# Tuning a nanobody against a Listeria YlxP-like protein

The starting design is a 125-residue nanobody that sits with all three CDR loops against a YlxP-like protein from Listeria kieliensis. The structures and binding effects here all come from computation, so treat them as informed guesses rather than measurements.

Target sequence: MIIRAVAAEWIIHDAMNLKEKRSVLKRVLTRTRQKYNVSIAETAFKEKWQRTEVSFAVVSDTRVQCEKETEQVLSFLDSFPEWERIKTEADWV

Starting nanobody: QVQLVETGGGLVQAGGSLRLSCAASGRTSNIISMAWFRQAPGTEREFVALILLQRDAFYADSVKGRFVISRDNDKNMAYLQMNSLKSEDTAIYYCGARARGSRSYYRFTRNADYWGQGTQVTVSS

Numbering runs sequentially along each chain, with no antibody scheme, and residues belong to the binder unless labelled as the target's.

In CDR1, I32 rests against target D14 and M16. CDR2 covers target I11 with L50, L52 and F58, and follows target K48 to R51 with L53, Q54 and D56. In CDR3, R98 and R100 form salt bridges with target D14 and E20, while residues 107 to 109 meet target E84.

Each mutant is built on the best design so far, the incumbent, and compared with it.

## F58D

Should we expect F58D to boost binding?

Prediction: No, expect little change.

The CDR2 phenylalanine lies against target I11, R51 and I86, whereas aspartate only grazes the latter two. The ring seems dispensable, but the starting design stays.

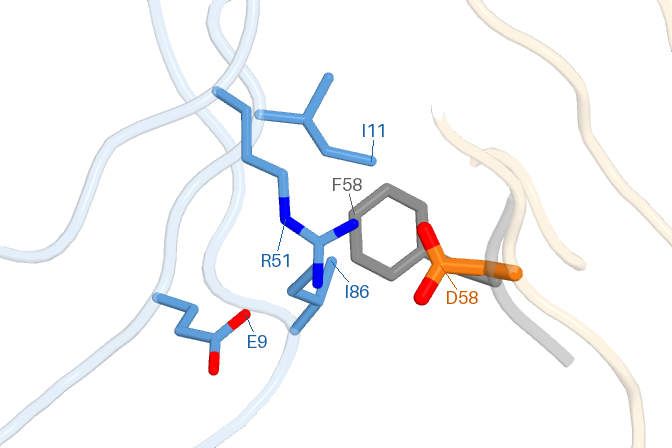
F58D near target I11, R51 and I86, with the old side chain gray, the new one orange and the target's residues blue. Throughout, dashed lines are the polar contacts of just the one model drawn; the text counts only contacts that most of the models share.

## L50Y, D56N and F108L

Do these replacements weaken or strengthen binding?

Prediction: They weaken it.

Y50 only skims target I11, where leucine sat snugly. Neutral N56 loses the salt bridges to target K48 and R51. L108 gains contact with target H13, but T109 loses its hydrogen bonds to target E84. The lost charge pairing is a plausible cause, though no replacement is isolated here.

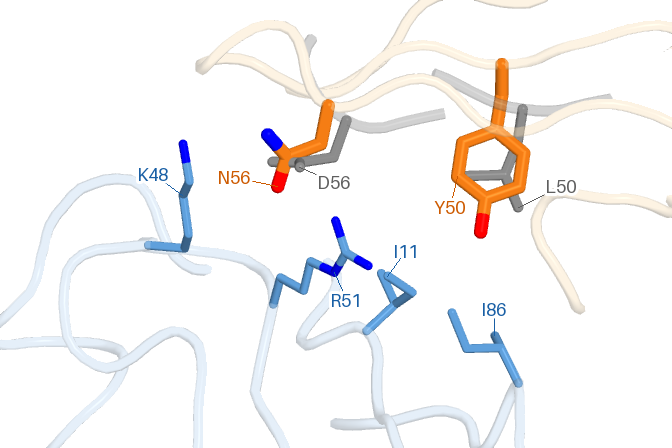
D56N and L50Y with target I11, K48, R51 and I86.

## L52F, Q54D and F58D

How do these replacements affect the thermodynamic favourability of binding?

Prediction: It goes down sharply.

The mutant cannot be placed reliably, so there are no new contacts to read. F58D is tolerated alone, which casts suspicion on a bulkier residue 52 against target I11 and Q50, or a shorter residue 54 reaching for the backbone of target W49.

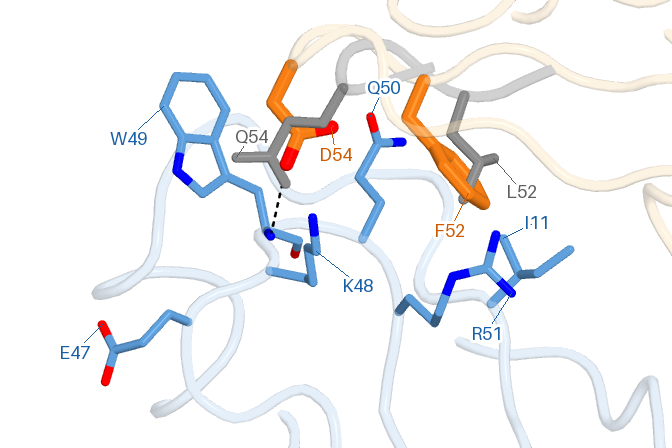
Q54D and L52F with target I11 and E47 to R51.

## I32T

Could you say whether I32T is a favourable change for binding?

Prediction: Yes, favourable.

Threonine keeps isoleucine's contacts with target D14 and M16, and adds hydrogen bonds to the backbone of target H13 and, through its own backbone, to target Q50. A small, branched side chain with a hydroxyl probably suits this polar loop better than pure hydrocarbon. This mutant becomes the incumbent.

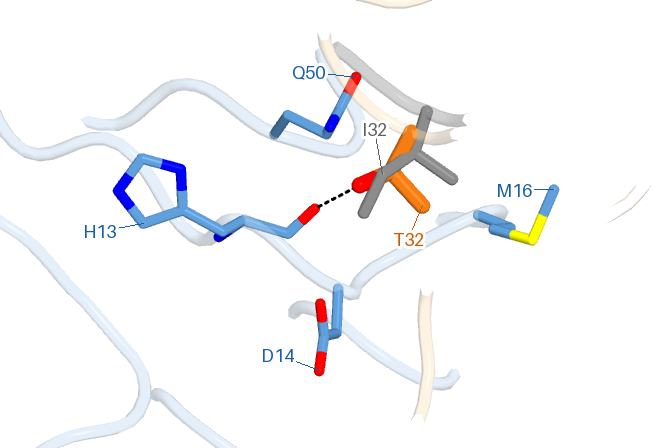
I32T with target H13, D14, M16 and Q50.

## F108L

Should we expect F108L to boost binding?

Prediction: Yes, a boost is likely.

Leucine keeps the contact with target H13 and the backbone hydrogen bond to target E84, and now also nestles against E84. Elsewhere, T32 gains a hydrogen bond to target D14, while T109 loses one to target E84 and L50 leaves target I11. The smaller side chain may simply fit better. F108L joins I32T in the incumbent.

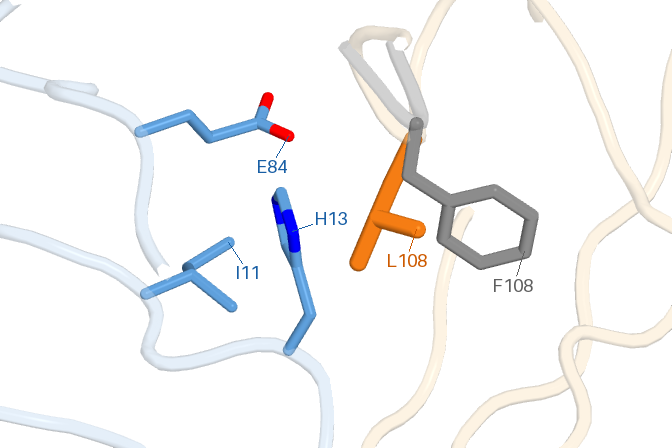
F108L with target I11, H13 and E84.

## F58H

Does F58H weaken or strengthen binding?

Prediction: Neither; it's steady.

Histidine still touches target I86 but lets go of target I11, which L50 picks up. As with aspartate, position 58 looks forgiving. The incumbent stays.

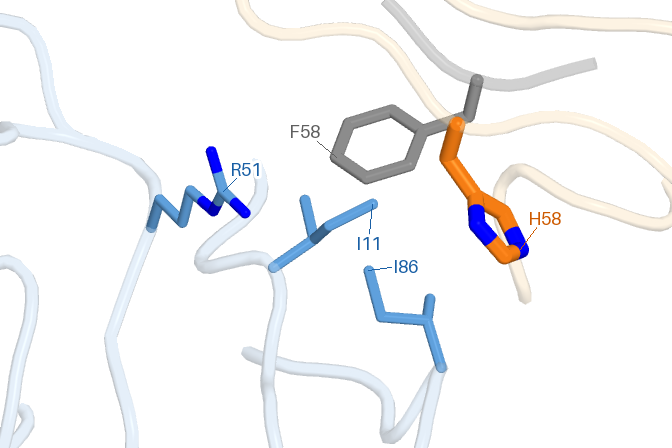
F58H with target I11, R51 and I86.

## L53I

How does L53I affect the favourability of binding?

Prediction: It is essentially unaffected.

Both isomers lie against target M16, W49 and Q50 and make the same backbone hydrogen bond to Q50. Branching seems to matter little here, and leucine remains.

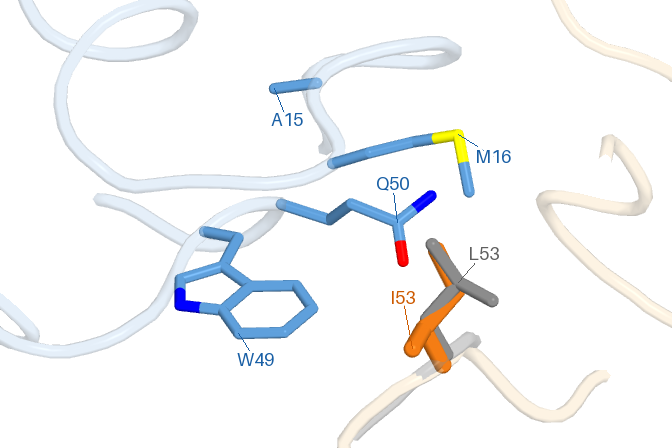
L53I with target A15, M16, W49 and Q50.

## D56G, R100E and Y105F

Is this combination favourable for binding?

Prediction: No, unfavourable.

Glycine gives up the salt bridges to target K48 and R51. E100 loses the one to target E20 and brings negative charge to an acidic patch. F105 touches target P81 as tyrosine did. The charge changes are the likelier culprits, but their shares cannot be separated.

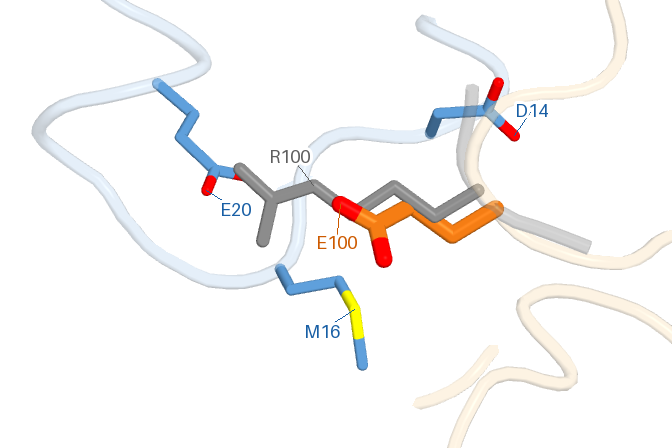
R100E with target D14, M16 and E20.

## Y106D

Should we expect Y106D to boost binding?

Prediction: No, expect no real change.

Either residue only brushes target H13 and E84, so this CDR3 position probably has little to offer or lose. Tyrosine stays.

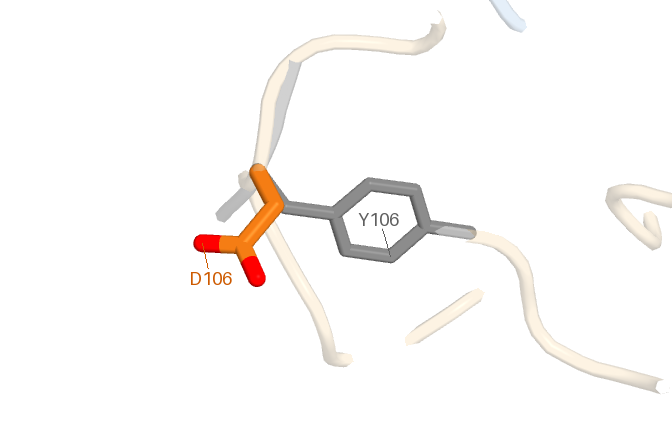
Y106D, with no target residue close enough to draw.

## A99Q

Does A99Q weaken or strengthen binding?

Prediction: Neither; it holds steady.

Alanine has only a glancing contact with target D14, and the longer glutamine finds nothing more. The incumbent is unchanged.

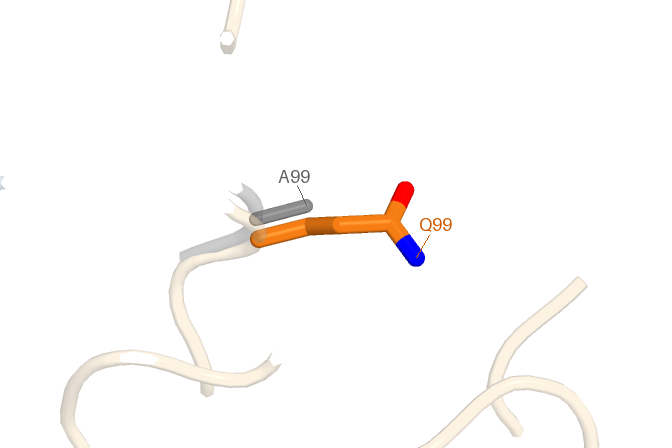
A99Q, with no target residue near enough to show.

## G101Q

How does G101Q affect the favourability of binding?

Prediction: It stays about level.

Glycine's backbone hydrogen bond to target D14 disappears, and glutamine makes no lasting contact. That bond apparently contributes little, though glycine is kept.

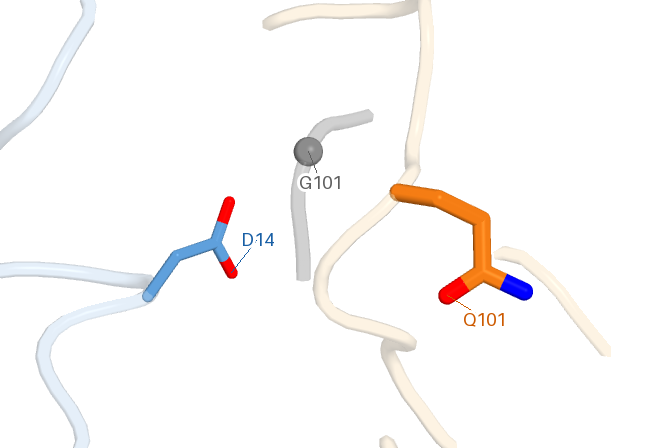
G101Q beside target D14.

## T32A, D56L and G101E

Are these replacements favourable for binding?

Prediction: No, strongly unfavourable.

The nanobody shifts to a different pose. A32 ends up loosely near target E89 and A90, L56 lies against target A7 and S55, and E101 has no stable partner. Removing both the threonine hydroxyl and the aspartate charge plausibly unmoors the original pose, though E101 may contribute too.

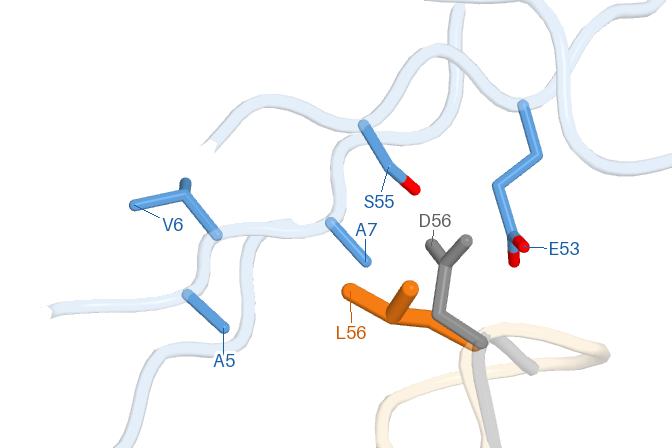
D56L with target A5 to A7, E53 and S55, the old binder laid onto the new pose.

## Q54H

Should we expect Q54H to boost binding?

Prediction: No, expect a steep decline.

Histidine still touches target K48 and W49, but loses glutamine's hydrogen bond to the W49 backbone, the only apparent change in contacts. A flexible amide can probably reach that backbone in a way a rigid ring cannot. Q54 stays.

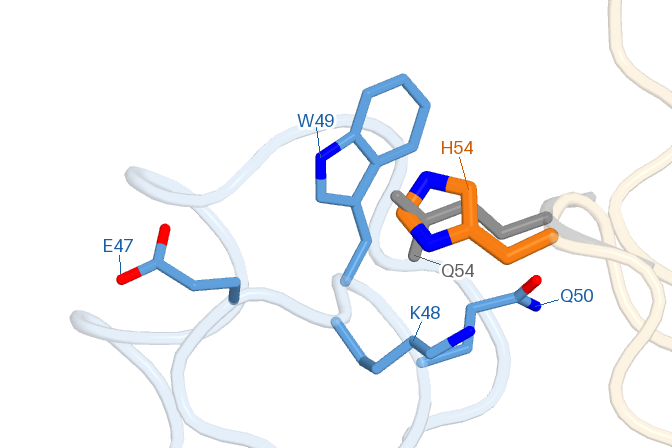
Q54H with target E47 to Q50.

## Q54E, D56E and Y106N

Do these replacements weaken or strengthen binding?

Prediction: They weaken it.

E54 keeps the hydrogen bond to target W49. The longer E56 holds its salt bridge to target R51 but not to K48, and N106 stays peripheral. CDR1 also adjusts: T32 loses hydrogen bonds to target D14 and Q50, while S33 gains them to target H13 and Q50. Side-chain length may matter alongside charge, but the cause is not isolated.

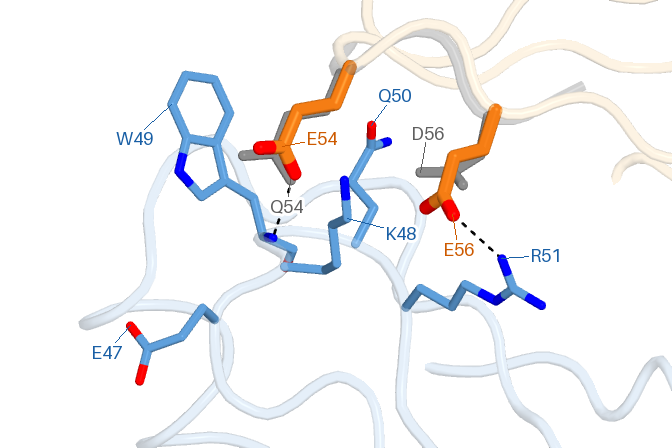
Q54E and D56E with target E47 to R51.

## G101L

How does G101L affect the favourability of binding?

Prediction: It is largely unaffected.

Leucine, like glutamine, forfeits the backbone hydrogen bond to target D14, and only grazes that residue. The bond again looks optional, and the incumbent stands.

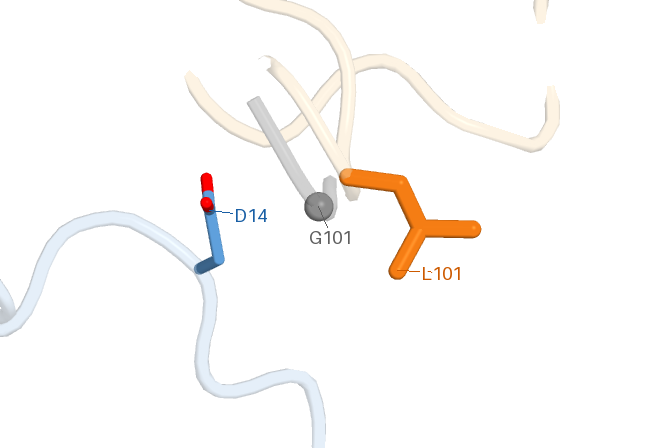
G101L beside target D14.

## R107N

Could you say whether R107N is favourable for binding?

Prediction: Neutral, neither favourable nor harmful.

Asparagine stays against target E84 but drops arginine's salt bridge to it and hydrogen bond to the backbone of target R85. Perhaps water competes for those partners, making the bonds worth little. The replacement is not kept.

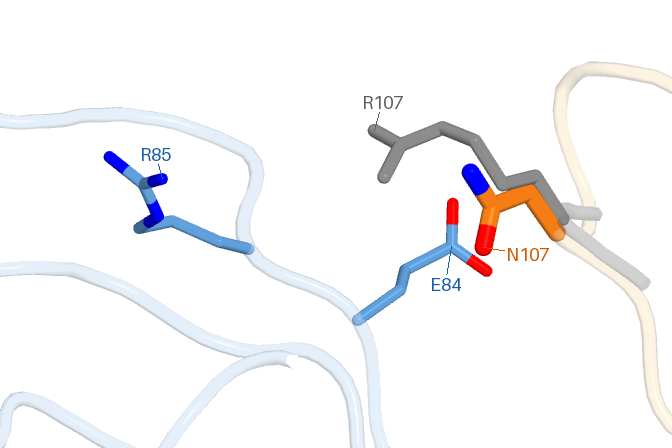
R107N with target E84 and R85.

## Y105N, R107K and L108I

Should we expect these replacements to boost binding?

Prediction: Yes, a boost is likely.

N105 largely withdraws from target P81, and K107 touches target E84 without arginine's polar bonds. I108 keeps target H13 and the backbone bond to E84, while its side chain trades E84 for target I11. L50 also returns to I11, and T109 regains hydrogen bonds to E84. Better hydrophobic cover may explain the gain, but no single replacement can take the credit. All three are kept.

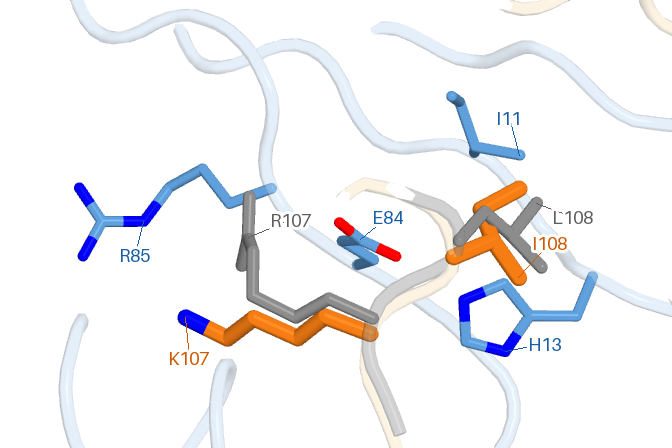
L108I and R107K with target I11, H13, E84 and R85.

## The best design

The final incumbent carries I32T, Y105N, R107K and F108I relative to the start. It is predicted to bind far better, with a confidently modelled interface.

Final nanobody: QVQLVETGGGLVQAGGSLRLSCAASGRTSNITSMAWFRQAPGTEREFVALILLQRDAFYADSVKGRFVISRDNDKNMAYLQMNSLKSEDTAIYYCGARARGSRSNYKITRNADYWGQGTQVTVSS

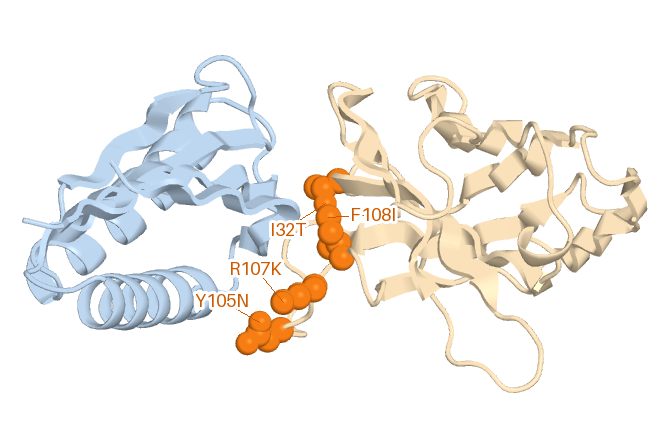
The final complex, target pale blue and binder pale orange, with side chains that differ from the start as orange spheres.

## What this target wants

The predictions favour a small hydrogen-bonding residue, threonine, at 32 against the target's H13 to M16 loop. They favour glutamine at 54 to reach the backbone of target W49, and an aliphatic residue at 108 beside target H13, with the backbone there bonded to target E84. The best design also keeps aliphatic side chains at 50, 52 and 53 against target I11, M16 and Q50.

Matching charges appear useful: D56 facing target K48 and R51, and R98 and R100 facing target D14 and E20. Every mutant that replaces D56 is predicted to bind worse, although each carries other replacements too. R100 changes only in combination, and R98 is untested.

Positions 58, 99, 101, 106 and 107 tolerate the single replacements tried, without predicted gain. The predictions argue most clearly against histidine at 54 and, more tentatively, against aromatic rings at 50 or 52, reversing the charge at 100, or stripping the polar groups from 32 and 56.